Student: The target is the toxin RelE1 from Pseudomonadota: MPRLIWSPAALWDVERLYRFLADKNPDAARRAAKSIREGMNILRDQPGAGRPVEDMEPEFREWFITFGDSGYVSLYRFDGETAVVLAVRHQREAGY

The starting binder is a nanobody, numbered sequentially along the chain: QLQLQESGPGLVKPSETLSLTCTVSGGSISGDIAYWGWIRQPPGKGLEWIGHIFFEEFTRYNPSLENRVTISVDTSKNQFSLKLSSVTAADTAVYYCARSHGDIDRGGDIDVRGQGTLVTVSS

Predicted starting complex, target first:
Amino acid sequence: MPRLIWSPAALWDVERLYRFLADKNPDAARRAAKSIREGMNILRDQPGAGRPVEDMEPEFREWFITFGDSGYVSLYRFDGETAVVLAVRHQREAGY
Amino acid sequence: QLQLQESGPGLVKPSETLSLTCTVSGGSISGDIAYWGWIRQPPGKGLEWIGHIFFEEFTRYNPSLENRVTISVDTSKNQFSLKLSSVTAADTAVYYCARSHGDIDRGGDIDVRGQGTLVTVSS
Repeated sequence: MPRLIWSPAALWDVERLYRFLADKNPDAARRAAKSIREGMNILRDQPGAGRPVEDMEPEFREWFITFGDSGYVSLYRFDGETAVVLAVRHQREAGY
Repeated sequence: QLQLQESGPGLVKPSETLSLTCTVSGGSISGDIAYWGWIRQPPGKGLEWIGHIFFEEFTRYNPSLENRVTISVDTSKNQFSLKLSSVTAADTAVYYCARSHGDIDRGGDIDVRGQGTLVTVSS
């Protein structure tokens, strides 16, 4: 059974994204973080669902999480048994 | 409507582990992404942040306590807990559980706090 593990860097990214919204809209911040967690949980059953990343090795993938009119992009690595979430960003942020 | 209630022994012997539970009602830890944390106030002193858990997995602790502190969550019981090992008289304080949307360490916005429970460390 594939495991989903959050790297420390990815957890810091989730907190950064949460805090970006929380100053002005605490409810939206909570919904965004929840959407990220729920969206990534799909990879527990479908770890290969993400898309290949240009200029990275084949084990690295991106997974898109819709939120409102925009979304979040996660970078993860899958080794056949474990998916490790490496980074999370808003779709409008520059790369990793 | 969200309410937090601390529970646990009020008296703990030196060198033992202080163990407290915070029960959340009127809301859900798993459905309400926030900082779920513990603070304390020693007699005659200010509030001290102990630590928190965010995103059900991301724990951070006060550096002065981090070798002795564990915070965990049990979403099935809608509870989160504090364990503080190797206690001394200096750990005597009123302990509060809290929910926040900001970093409690920096005086962040605690929007819900329990009533507090006094824990005395004494022989």

Tutor: Every structure and every effect on binding here is computed, not measured.

Student: The first round is D32->W/F55->W. Binder D32 forms a salt bridge with target R30, while F55 rests against target W6, L11, V14, A33 and R37. Is predicted binding lower or higher afterward?

Tutor: Much lower. Neither tryptophan can be placed reliably. Losing the salt bridge or crowding the site around F55 could be responsible. The starting design remains the reference, the best so far, on which edits are made.

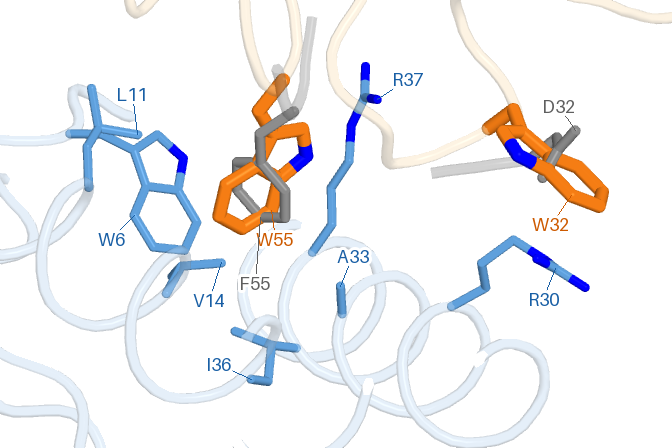
Binder F55->W/D32->W near target W6, L11, R30 and R37, with old side chains gray, new ones orange and target residues blue. The close-ups each come from a single predicted structure, whose polar contacts are dashed; the description keeps to bonds found in a majority of the models.

Student: Binder I33, in CDR1, touches target A33 and K34 and has a backbone hydrogen bond to Y18; binder I110 has no steady contact. Would I33->F/I110->V likely compromise the hold on the target?

Tutor: Unlikely; the hold is predicted to tighten, and this becomes the reference. F33 keeps target A33 and K34 and adds R37, though the hydrogen bond goes. Binder E56 and H101 also lose contacts. V110 stays unengaged, so the ring's longer reach is a plausible cause, though it is not tested alone.

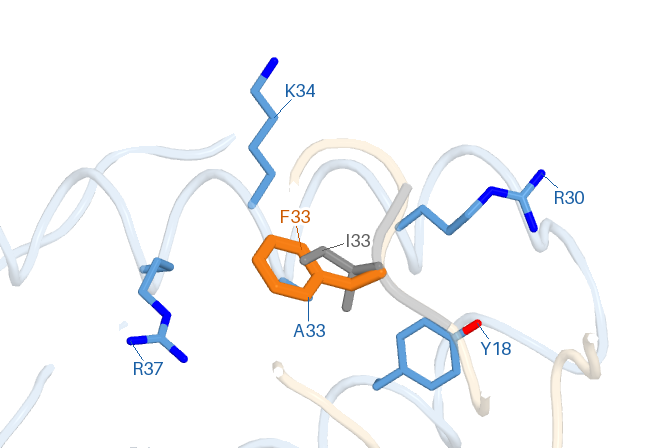
Binder I33->F beside target A33, K34 and R37.

Student: What would you anticipate from F33->K/E56->Y/S100->K? Binder F33 covers target A33, K34 and R37, while binder E56 and S100 only graze target R37 and Y18, respectively.

Tutor: A steep predicted decline, with no dependable binding arrangement. Lysine at 33 would bring positive charge toward an already positive stretch of helix, although the other edits may contribute.

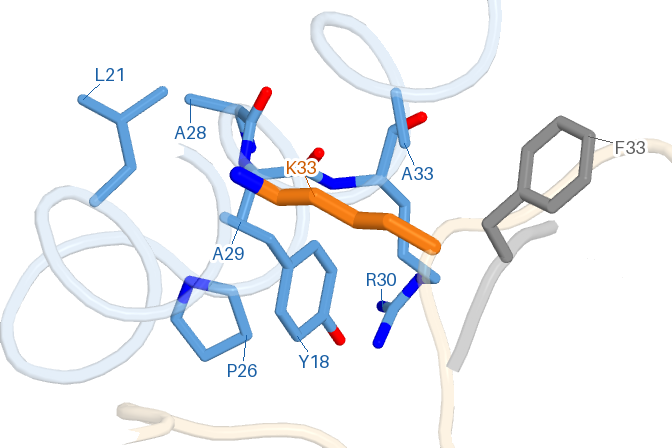
Binder F33->K, overlaid on the reference pose, near target Y18, P26, R30 and A33.

Student: In the reference, binder D32 just brushes target R30. Binder Y35 lies against target E15 and Y18, hydrogen bonding to E15. Is binding lower or higher after D32->I/Y35->F?

Tutor: Far lower in the prediction, and the binder's position becomes uncertain. Phenylalanine lacks the hydroxyl for that hydrogen bond, and isoleucine removes a negative charge near target R30. Either loss might matter.

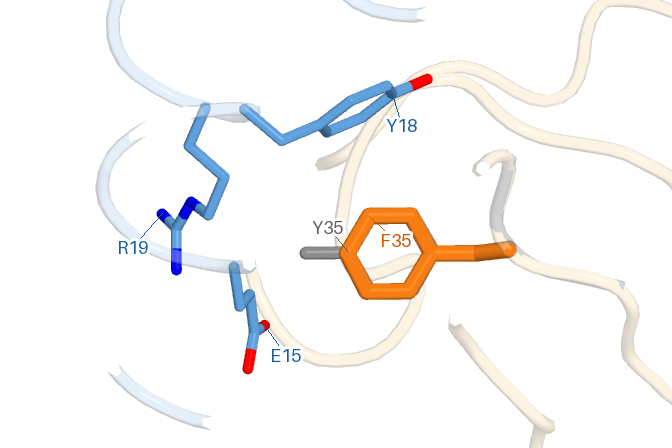
Binder Y35->F, overlaid on the reference pose, with target E15, Y18 and R19.

Student: In CDR2, binder F55 occupies the patch around target W6, L11 and V14, and F58 meets target L11, W12 and E15. Would F55->D/F58->Y compromise the hold?

Tutor: Yes, the predicted hold weakens severely, and no trustworthy complex emerges. Burying aspartate among nonpolar side chains is costly, so I suspect position 55 most, but the added hydroxyl at 58 cannot be cleared.

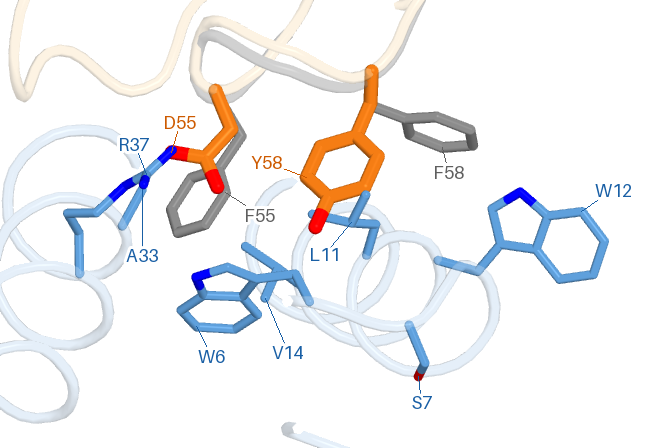
Binder F55->D/F58->Y, overlaid on the reference pose, among target W6, L11, W12 and V14.

Student: In CDR3, binder D103 sits near the similarly charged target E15, and binder R106 has no lasting contact. What would you expect from D103->S/R106->L?

Tutor: A predicted improvement, and both edits enter the reference. S103 lightly touches target E15, L106 grazes target R19, and binder E57 gains contact with target L11. The edited residues touch so little that relief of repulsion seems the likelier explanation: an acid is removed near E15, and a base near R19.

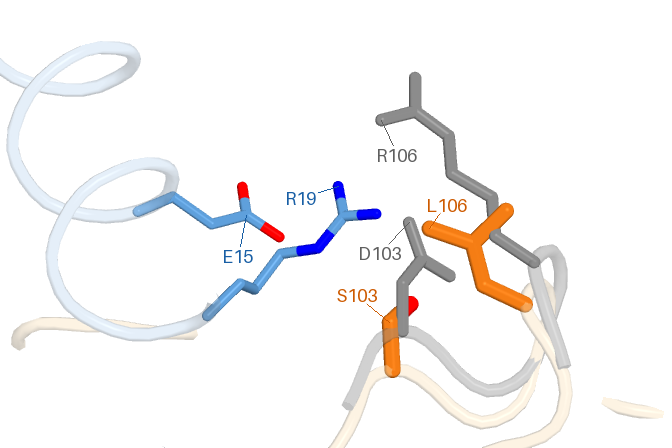
Binder D103->S/R106->L beside target E15 and R19.

Student: Binder E56 skims target R37. In this reference, binder H101 contacts target P26 and R30, with a backbone hydrogen bond to Y18. Is binding lower or higher after E56->F/H101->Y?

Tutor: Lower, as modelled, so the reference stands. F56 settles against target R37, and binder F33 gains a backbone hydrogen bond to target Y18, but Y101 retains only target R30. The larger ring may fit poorly beside P26, outweighing those gains.

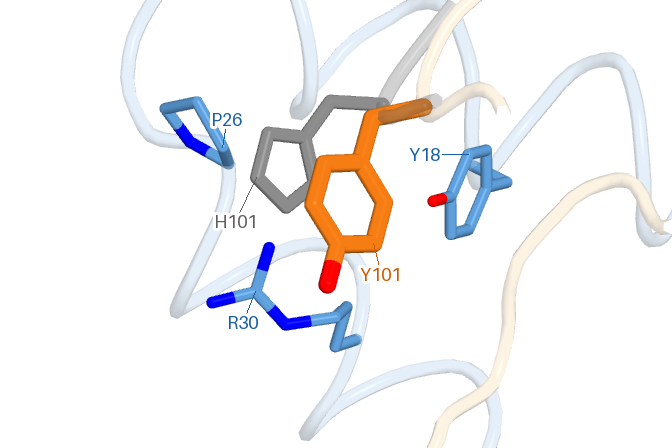
Binder H101->Y with target Y18, P26 and R30.

Student: Would E56->V/H101->D compromise the hold? Again, the old residues are by target R37 and by target Y18, P26 and R30.

Tutor: Yes, the computed loss is large, and the new contacts cannot be read with confidence. Aspartate might seem a partner for target R30, but it may cover P26 poorly. The valine could also be responsible.

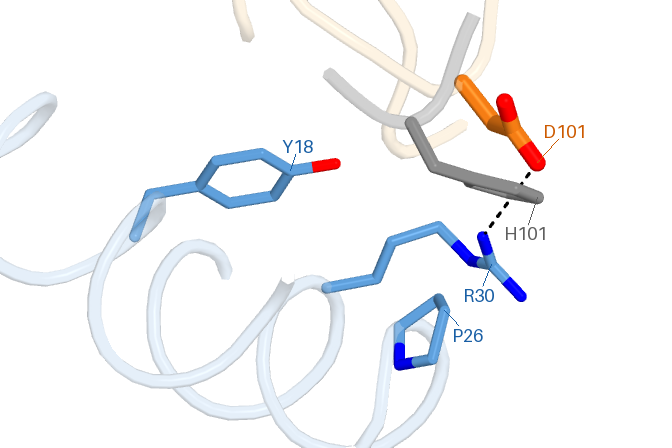
Binder H101->D with target Y18, P26 and R30.

Student: What do you anticipate from E56->G/S103->D/G107->D? Binder E56 and S103 make glancing contact with target R37 and E15, respectively, and binder G107 has no regular partner.

Tutor: A sharp decline in predicted binding, without a settled pose. Aspartate at 103 probably restores the repulsion with target E15. Adding one glycine and removing another could also alter the shapes of both loops.

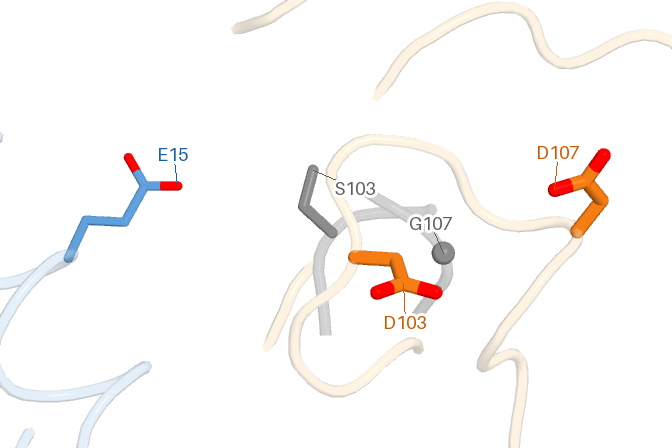
Binder S103->D/G107->D with target E15.

Student: Binder D32 has a salt bridge to target R30 in the current reference, while E56 hardly reaches target R37. Is binding lower or higher after D32->E/E56->S?

Tutor: Much lower, by the prediction, with no clear placement. Glutamate keeps the charge at 32, so its extra length may matter, or serine may serve poorly at 56. The contacts do not explain so large a drop.

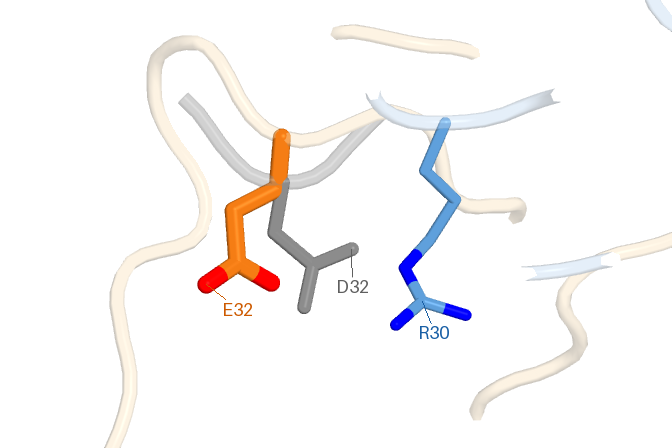
Binder D32->E, overlaid on the reference pose, near target R30.

Student: Binder F33 lies on target A33, K34 and R37, and F54 on target V14, E15 and Y18. Binder E57 touches target W6 and L11 and forms a salt bridge with R37. Would F33->S/F54->I/E57->R compromise the hold?

Tutor: Yes, it is expected to loosen greatly, and the docking is unreliable. Two aromatic surfaces disappear, and a salt bridge gives way to a likely repulsion with target R37. Their separate costs are unknown.

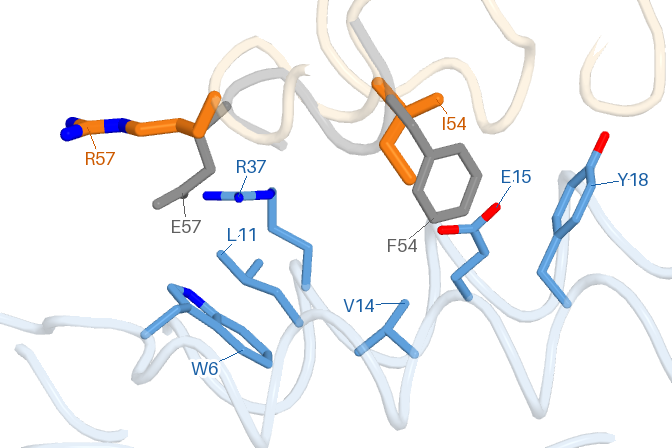
Binder E57->R/F54->I, overlaid on the reference pose, near target V14, E15, Y18 and R37.

Student: What about F33->W/F58->L? These replace the binder rings lying on target A33, K34 and R37 and on target L11, W12 and E15.

Tutor: I would anticipate a large decline, since the prediction is far poorer and leaves the arrangement unresolved. Tryptophan may be too bulky at 33, or leucine may fail to replace a flat ring against target W12.

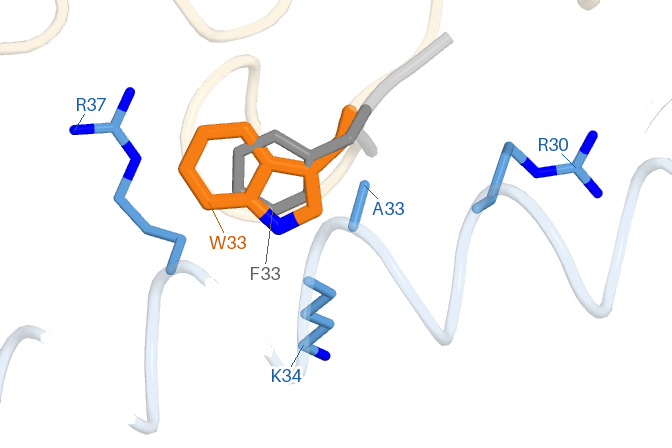
Binder F33->W beside target R30, A33, K34 and R37.

Student: Is binding lower or higher after F55->L/F58->I/H101->E? The binder's two phenylalanines share target L11 and touch target W6 and W12, respectively; H101 meets target Y18, P26 and R30.

Tutor: Predicted binding is far lower, with no credible contacts to inspect. Positions 55 and 58 stay hydrophobic, which suggests that ring size and shape matter, but the acid at 101 confounds that reading.

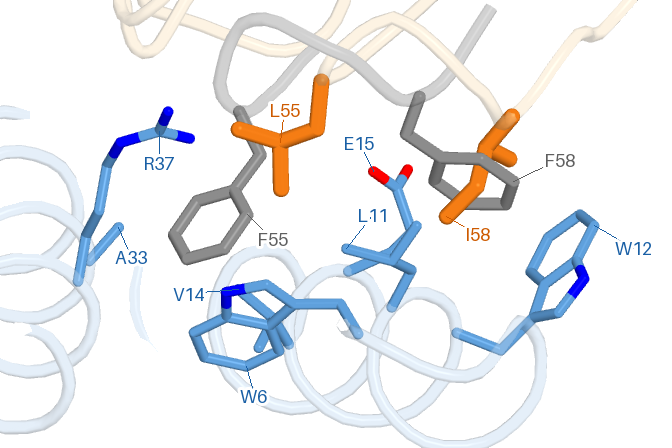
Binder F55->L/F58->I among target W6, L11, W12 and V14.

Student: Would E56->G/F58->I/S103->D compromise the hold? Binder F58 leans on target L11, W12 and E15, while E56 and S103 only brush target R37 and E15.

Tutor: Yes, heavily, according to the model, which cannot place the binder with confidence. Each edit has appeared in another unfavorable combination, never alone. Lost packing at target W12 and renewed repulsion at E15 are both plausible.

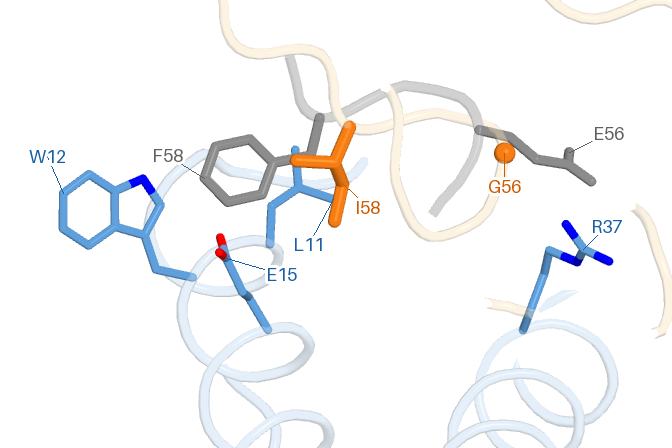
Binder F58->I/E56->G with target L11, W12, E15 and R37.

Student: Binder F54 contacts target V14, E15 and Y18, E56 grazes target R37, and H101 meets target Y18, P26 and R30. What would you anticipate from F54->W/E56->F/H101->I?

Tutor: An improvement in predicted binding, and all three join the reference. W54 meets the same target residues with a larger ring, and F56 lies against target R37. I101 gives up target R30 but keeps P26 and the backbone hydrogen bond to Y18. Binder L106 now rests on target R19.

F56 also appeared alongside Y101, when predicted binding fell, so the difference probably comes from W54, I101 or both.

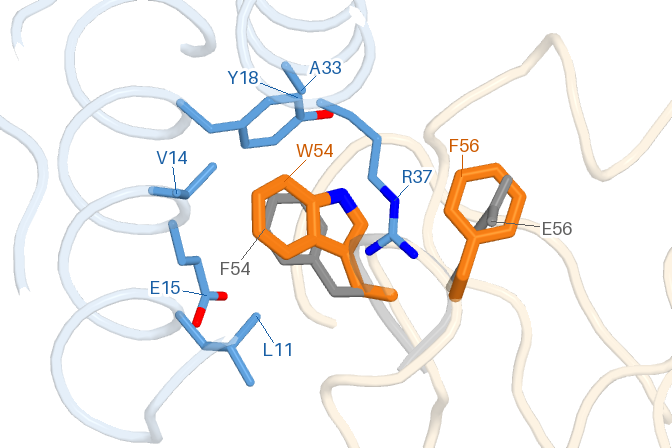
Binder F54->W/E56->F near target V14, E15, Y18 and R37.

Student: Binder F55 still sits among target W6, L11, V14, A33 and R37, and L106 against target R19. Is binding lower or higher after F55->Y/L106->F?

Tutor: Far lower, as computed, with no reliable pose, so neither edit is kept. The largely nonpolar site at 55 may have no room or partner for a hydroxyl, although the ring at 106 could also interfere.

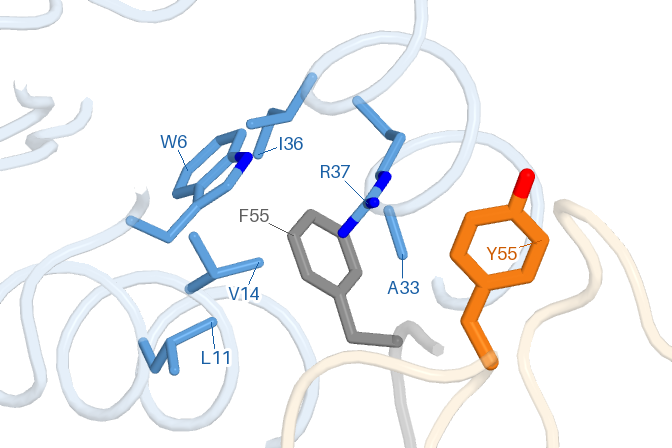
Binder F55->Y, overlaid on the reference pose, among target W6, L11, V14, A33 and R37.

Student: Which design is best overall?

Tutor: The one carrying I33->F/F54->W/E56->F/H101->I/D103->S/R106->L/I110->V: QLQLQESGPGLVKPSETLSLTCTVSGGSISGDFAYWGWIRQPPGKGLEWIGHIWFFEFTRYNPSLENRVTISVDTSKNQFSLKLSSVTAADTAVYYCARSIGSIDLGGDVDVRGQGTLVTVSS

Its predicted binding is far better than the starting design's, and its modelled interface is moderately confident.

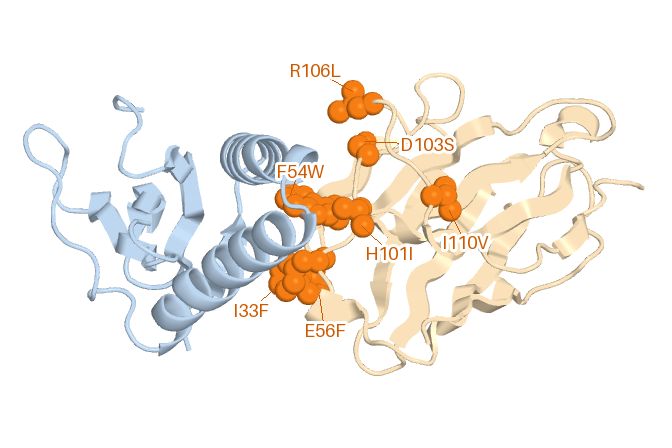
The final complex, with the target pale blue, the binder pale orange and side chains that differ from the start as orange spheres.

Student: What does this target want from a binder?

Tutor: The predictions favor aromatic side chains spread across its helices. Binder F55 is central, covering target W6, L11, V14 and A33, with a backbone hydrogen bond to R37. Around it, binder F58 meets target W12, W54 meets target Y18, and F33 and F56 lie against target R37. In CDR3, the aliphatic I101 and L106 cover target P26 and R19.

The favored design also matches the target's charges: binder D32 pairs with target R30, E57 with target R37, and R60 and the Y35 hydroxyl with target E15. Binder R99 remains near target R30, a possible repulsion left untested.

The predictions discourage acids at binder 101 and 103, positive charge at 33 and 57, and replacing D32, F55 or F58, even with similar residues. Every round combines edits, so these preferences at single positions remain inferences.